Nanobody design against a Hyphomicrobiales head decoration protein

Target, the head decoration protein: MTVLTEKLGPGSCIIQEGDHFYSRDVVVVAAGVGVTYPANTVLGKITASGKYAIYNPANNDGSQTVAAILIYPVTGEDEATVLRRHCQVKAPILNWFSGATDNQKTAGITALAALGIIAR

Starting nanobody (VHH): EVQLVESGGGLVQPGGSLRLSCAASGVTFGRNIVGWFRQAPGKGREFVATHYWLLGEWRTNYADSVKGRFTISRDNAGNSVYLQMNSLRAEDTAVYYCLFIQRIDDYFPRKEPYWGQGTQVTVSS

Folding the sequences together gives this model.
């Protein structure tokens, strides 16, 4: 059976947030020239620049640690609203780095919980 | 050394079609970013289209001005990228540049782009 996959919109993973959008911040996301990060991408923070990029535990620039979830698509390098803390999100629709195993996704979900981001 | 060679440009009437090609040597496209930018006289380079691997799947971006008219495609076996341009308009007149960006490594830093020399597209009646 062929399953038709629809594009997920902005904030589609959000179940619940704290009052007055306390869970959100505006950060610089560096997706790269001509590249778009979709909504719900799990991000890490690059220590040297403070910019956010796709979380991958194999990295060594700071983005090997989960830091946020992207709410709206970002192309190139731009300011973007992200979930940074104290919210609940839908785990199955989070977008993980290429080649992420189920164990790596579970580890990432556990690490998000340390930010107060509960993925269920 | 890395070389990107564009071809397929030329003079075409409005509403016509052209197919641009870019062949690479000295580098393998693989899952790296490839694409097209263009530069009209007196203007900066403008994004046209990209094709790239992200989050486990192949993806494309198009500038709003070309969506529905232009199609990017890639042949990794032939180490080539193409731009099919349909329904051409006078404002599509520009030098079109092939773009390659190598994504490497431990830091996920973006390397400097490689650019081709460009191919002229002129849309004129």
């Amino acid at each position: 059976m062929t399953v038709l996959t629809e594009k997920l919109g902005p904030g589609s993973c959000i179940i619940q947030e704290g009052d007055h959008f306390y869970s959100r911040d505006v950060v610089v996301v560096a997706a790269g020239v001509g590249v778009t990060y979709p909504a719900n991408t799990v991000l890490g923070k690059i220590t040297a620049s403070g910019k956010y990029a796709i979380y991958n535990p194999a990295n060594n620039d700071g983005s090997q640690t989960v830091a946020a979830i992207l709410i709206y698509p970002v192309t190139g390098e731009d300011e973007a609203t992200v979930l940074r803390r104290h919210c609940q999100v839908k785990a199955p629709i989070l977008n993980w780095f290429s080649g992420a195993t189920d164990n790596q996704k579970t580890a990432g979900i556990t690490a998000l919980a340390a930010l107060g981001i509960i993925a269920r | 050394e890395v070389q990107l060679v564009e071809s397929g440009g030329g003079l075409v009437q409005p509403g016509g079609s052209l197919r641009l090609s870019c062949a690479a040597s000295g580098v393998t496209f693989g899952r790296n970013i490839v694409g097209w930018f263009r530069q009209a006289p007196g203007k900066g380079r403008e994004f046209v289209a990209t094709h790239y691997w992200l989050l486990g799947e192949w993806r494309t971006n198009y500038a709003d001005s070309v969506k529905g008219r232009f199609t990017i495609s890639r042949d990794n076996a032939g180490n080539s990228v193409y731009l099919q341009m349909n329904s051409l308009r006078a404002e599509d007149t520009a030098v079109y540049y092939c773009l390659f960006i190598q994504r490497i490594d431990d830091y996920f830093p973006r390397k400097e782009p490689y650019w081709g020399q460009g191919t002229q597209v002129t849309v004129s009646s």

The site centres on the target loop from V33 to P38, with target I54 and N95 to S98 alongside. The binder's CDR2 makes most of the starting contacts, helped by CDR1, CDR3 and the framework. Numbering runs sequentially along each chain and follows no antibody scheme; residues belong to the binder unless marked as target. All structures and outcomes here are computed predictions, and experiments might show something different. The baseline is the best design so far, initially the starting nanobody.

1. I33V/W53L/L54Q alters CDR1 and CDR2. I33 rests on target V35, W53 hydrogen-bonds to target S98, and L54 lies against target V35, Y37 and I54. In the complex, this is predicted to be a strongly affinity-reducing change. The variant has no reliable pose. A polar glutamine may suit that hydrophobic patch poorly, but the edits cannot be separated.

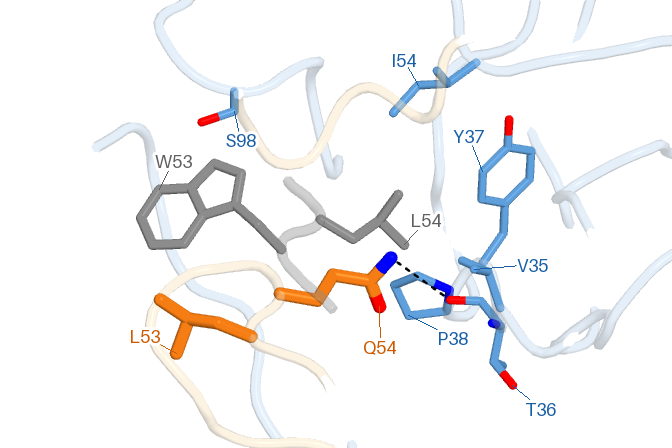
L54Q and W53L near target V35, Y37, I54 and S98, with old side chains gray, new ones orange and target residues blue. Throughout, dashed lines are the polar contacts of just the one model drawn; the text counts only contacts that most of the models share.

2. Y52N replaces a CDR2 tyrosine that contacts target V35 and hydrogen-bonds to the backbone of target T36. Modelling suggests that it greatly loosens binding relative to the baseline. No convincing binding geometry emerges. Asparagine is probably too short to supply both the ring's packing and the hydrogen bond.

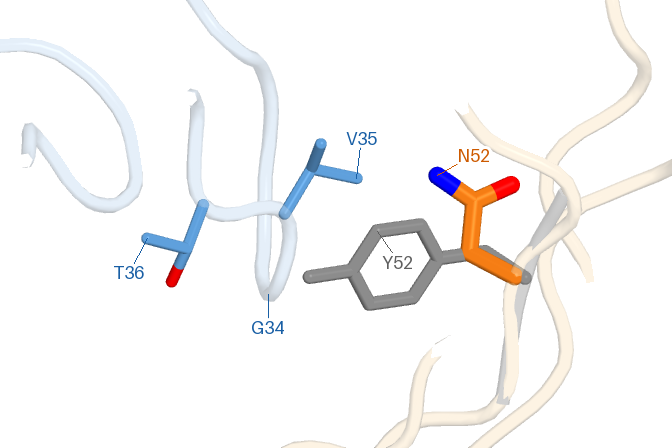
Y52N, laid onto the earlier pose, beside target G34, V35 and T36.

3. R31N/L99F/Y107M changes R31 in CDR1 and L99 in CDR3, neither in regular contact, and Y107, which leans on target D61 from CDR3. Predicted binding improves, and the variant becomes the baseline. F99 reaches target V33, while M107 touches target N59 as well as D61. The added packing may explain the gain, though no edit is isolated.

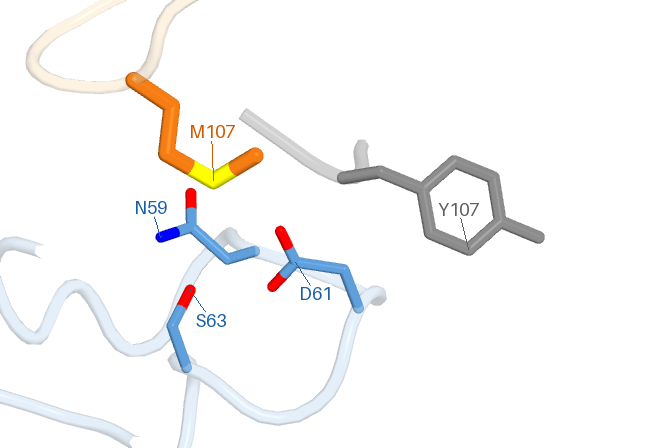
Y107M with target N59, D61 and S63.

4. I101V/M107P/F108Y lies within CDR3, where I101 touches target V33, M107 meets target N59 and D61, and F108 has no consistent partner. The computed strength of binding stays about the same, and the baseline is kept. V101 loses its contact, P107 moves to target A58, and Y108 remains unengaged. Either these contacts matter little or the effects offset one another.

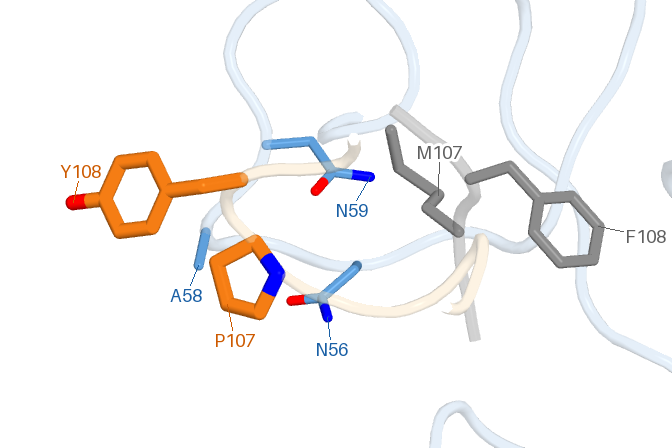
M107P and F108Y with target N56, A58 and N59.

5. L55W enlarges a CDR2 leucine that sits among target P38, I54 and N95, its backbone hydrogen-bonded to target S98. This is modelled as a strongly affinity-reducing change. The binder can no longer be placed with confidence, which suggests that the indole is too bulky for the space leucine fills.

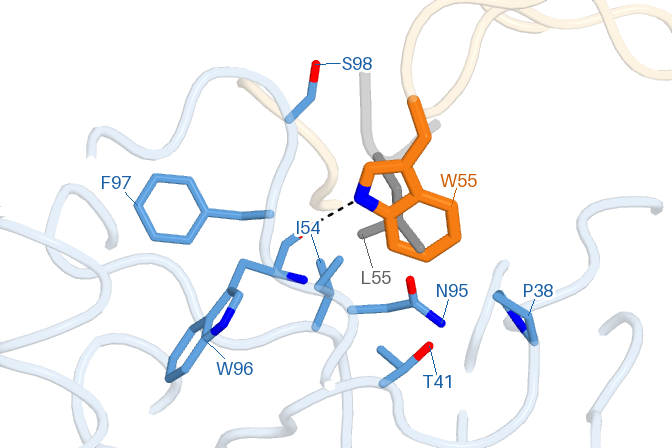
L55W among target P38, T41, I54 and N95 to S98.

6. D105E/D106N edits two CDR3 aspartates. D105 has no lasting contact, and D106 only grazes target I54, F97 and S98. The modelled complex suggests tighter binding, and both edits are carried forward. E105 brushes target S98; N106 packs against and hydrogen-bonds to target N56, and its backbone bonds to target N59. A neutral amide may suit this polar loop better, although glutamate's longer reach could also contribute.

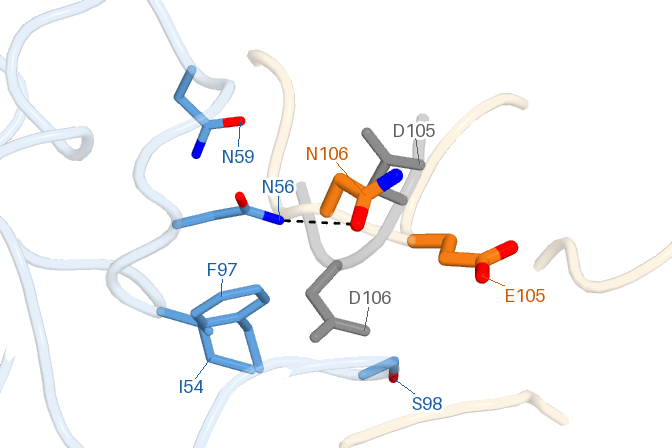
D105E and D106N near target I54, N56, N59, F97 and S98.

7. T50S removes a methyl group from a CDR2 residue that lies against target G34 and hydrogen-bonds to its backbone. Binding is predicted to improve, so S50 joins the baseline. Serine keeps both interactions, while the backbone bond from N106 to target N59 disappears. The contacts do not explain the gain; a smaller side chain may simply sit more easily against the loop.

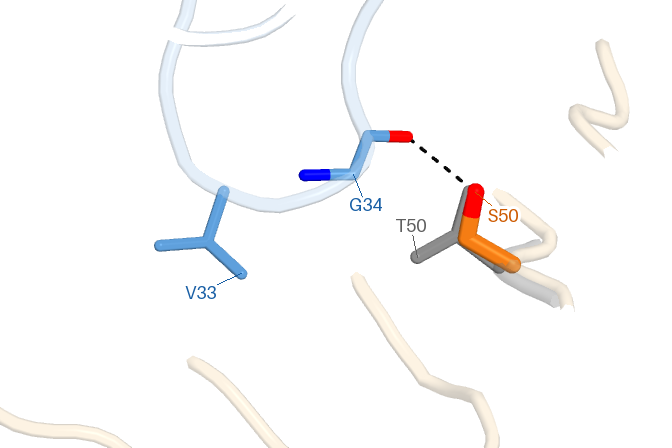
T50S beside target V33 and G34.

8. L55F/R59S changes two CDR2 positions. In this baseline L55 nestles among target P38, T41, I54, N95 and W96, with its backbone bond to target S98, and R59 skims target P38. The predicted strength of binding shrinks sharply. F55 keeps the packing partners but not the bond, W53 also lets go of target S98, and L54 leaves target V35 and I54. S59 grazes target K7, E57 forms a salt bridge with that lysine, and N106 bonds to target N56, evidently without compensating. The ring may displace CDR2, though R59S could share responsibility.

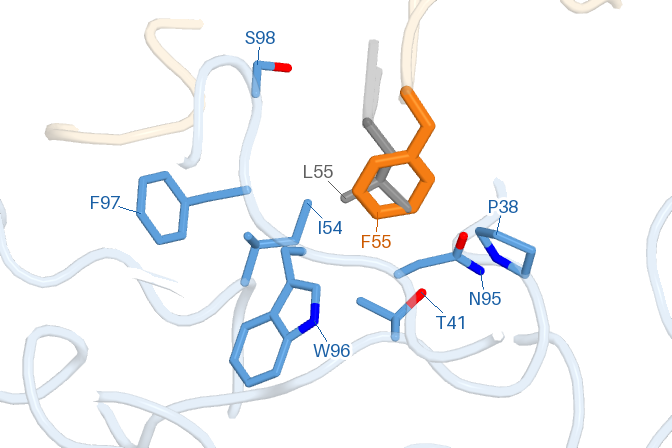
L55F among target P38, T41, I54 and N95 to S98.

9. R103N/F108Y edits CDR3, where R103 lightly touches target A31 and F108 has no stable contact. This is computed to be an affinity-enhancing change, and it becomes the baseline. N103 is unengaged, Y108 settles on target I46 and S49, and R110 gains a hydrogen bond to the backbone of target A30. Since F108Y makes no such contact in variant 4, any benefit probably depends on the surrounding loop.

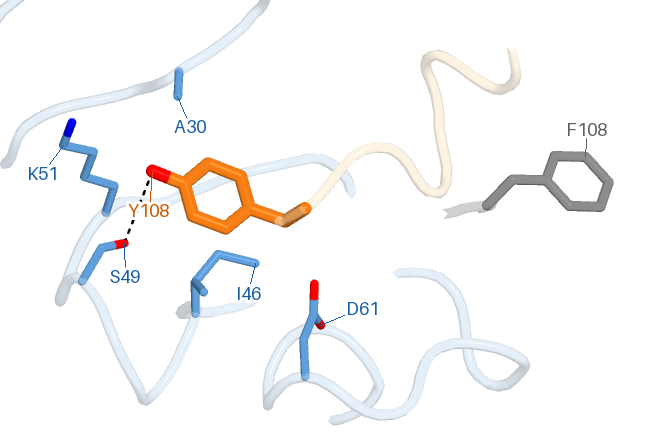
F108Y with target A30, I46, S49, K51 and D61.

10. L54V/R59Y shortens the leucine spanning target V35, Y37 and I54, and replaces an arginine now resting on target P38. The model suggests looser binding than the baseline's. V54 retains only target Y37, and Y59 lies against target K7. Valine seems too short to cover the hydrophobic patch, though losing target P38 may also count.

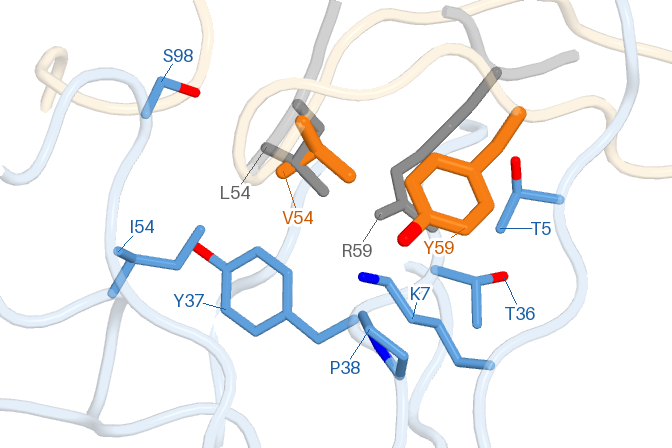
L54V and R59Y near target K7, Y37, P38 and I54.

11. L54T/E105F changes the same leucine along with E105, which now contacts target I54 and hydrogen-bonds to both the backbone and side chain of target S98. Predicted binding deteriorates severely. The binder adopts a different pose, with T54 bonded to the backbone of target A113, and F105 touching target I118 and bonding through its backbone to target R120. Removing hydrophobic and polar anchors together plausibly destabilises the original arrangement.

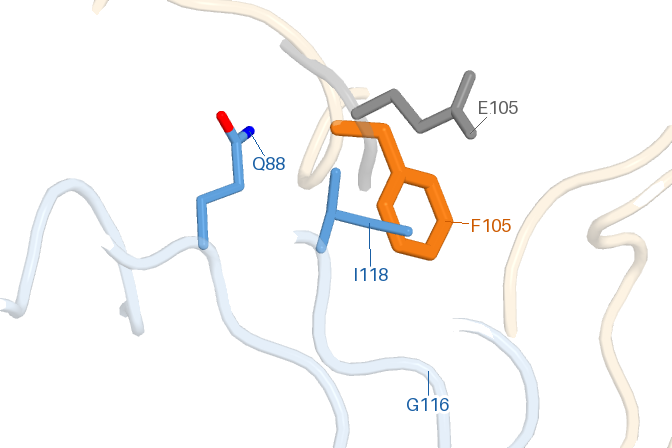
E105F with target Q88, G116 and I118.

12. S50K/R59G/Y108N replaces the serine on target G34, the arginine on target P38 and the tyrosine on target I46 and S49. The expected strength of binding shrinks greatly. No dependable pose is found, so contacts cannot identify the cause. A long, charged lysine so close to the target backbone is one suspect, and lost packing at the other positions is another.

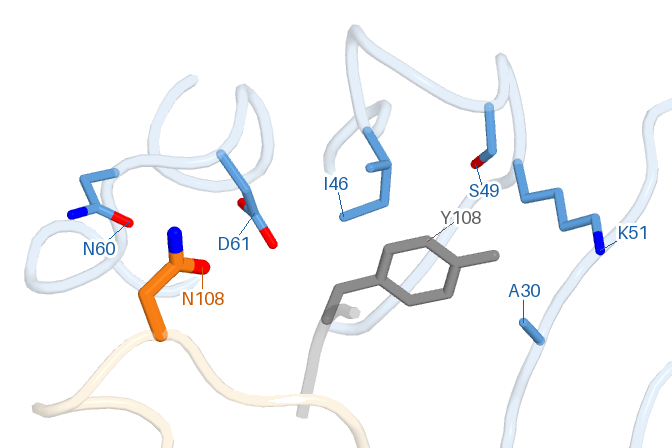
Y108N, laid onto the earlier pose, near target I46, S49 and K51.

13. I33F/L55F puts aromatic rings in place of I33, which touches target V35, and L55, in its pocket between target P38 and W96. This is predicted to be an affinity-reducing change. F33 covers target G34 and V35, and framework F47 and N61 add packing on target V33 and G34 respectively. F55 stays in the pocket, but it and W53 lose their bonds to target S98, while L54 leaves target V35 and Y37. The resemblance to variant 8 suggests that F55 disturbs its neighbours.

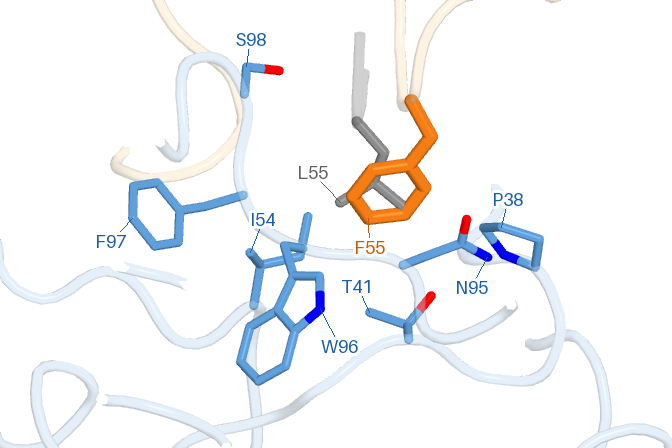
L55F with target P38, T41, I54, N95, W96 and S98.

14. S50G/L55I removes the serine side chain at target G34 and swaps the pocket leucine for its isomer. The modelled complex suggests much looser binding. I55 keeps leucine's contacts, but G50 makes no lasting one. L54 loses target V35 and I54, and R110 loses target A30, although the E105 backbone gains a bond to target N56. The missing hydroxyl is a likely cause, and isoleucine's branching may also shift CDR2.

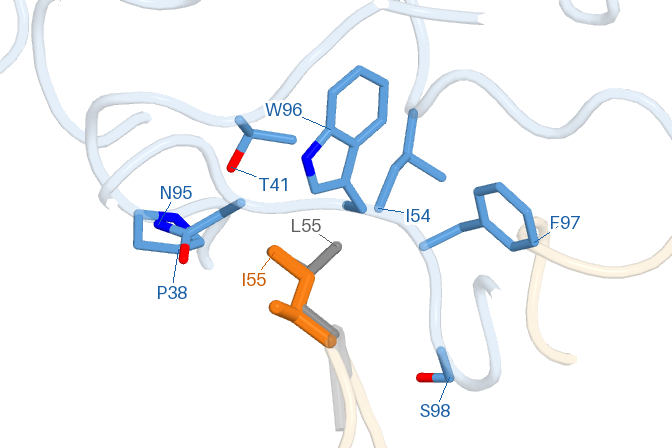
L55I among target P38, T41, I54 and N95 to S98.

15. Y52W/R110H replaces the tyrosine engaging target V35 and T36 and the arginine bonded to the backbone of target A30. Computed binding deteriorates sharply. The pose is too uncertain to interpret. Tryptophan lacks tyrosine's hydroxyl and histidine lacks arginine's reach, so either could be responsible.

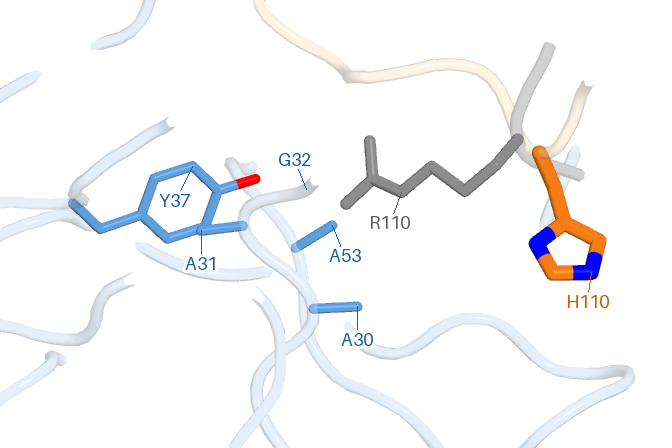
R110H, laid onto the earlier pose, near target A30, A31 and G32.

The best design is variant 9, which carries R31N/T50S/L99F/R103N/D105E/D106N/Y107M/F108Y. It is predicted to bind far better than the start, with a confidently modelled interface.

Final sequence: EVQLVESGGGLVQPGGSLRLSCAASGVTFGNNIVGWFRQAPGKGREFVASHYWLLGEWRTNYADSVKGRFTISRDNAGNSVYLQMNSLRAEDTAVYYCFFIQNIENMYPRKEPYWGQGTQVTVSS

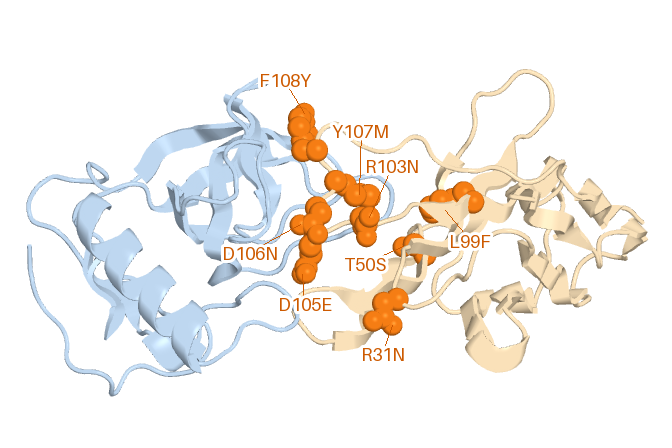
The whole final complex, with the target pale blue, the binder pale orange and side chains that differ from the start as orange spheres.

The predictions favor a closely fitted CDR2: tyrosine at 52 against target V35 and T36, leucine at 54 across target V35, Y37 and I54, and leucine at 55 in the pocket of target P38, T41, I54, N95 and W96. Position 50 suits a small hydrogen-bonding side chain at target G34, with serine preferred to threonine. W53 and the backbones of L55 and G56 bond to target S98, while I33, F37, F47, R59, N61, I101 and I104 line the target loop from V33 to P38.

CDR3 appears more open to change. The favored combination has E105 reaching target S98, Y108 on target I46 and S49, and R110 bonding to target A30. F99, N106 and M107 arrive with predicted gains, but their contacts do not persist in the final model. The predictions argue most directly against asparagine at 52 and tryptophan at 55. Combined edits also caution against shorter or polar residues at 54, phenylalanine or isoleucine at 55, tryptophan at 52, and lysine or glycine at 50. New contacts elsewhere do not rescue any modelled variant whose CDR2 packing is disturbed.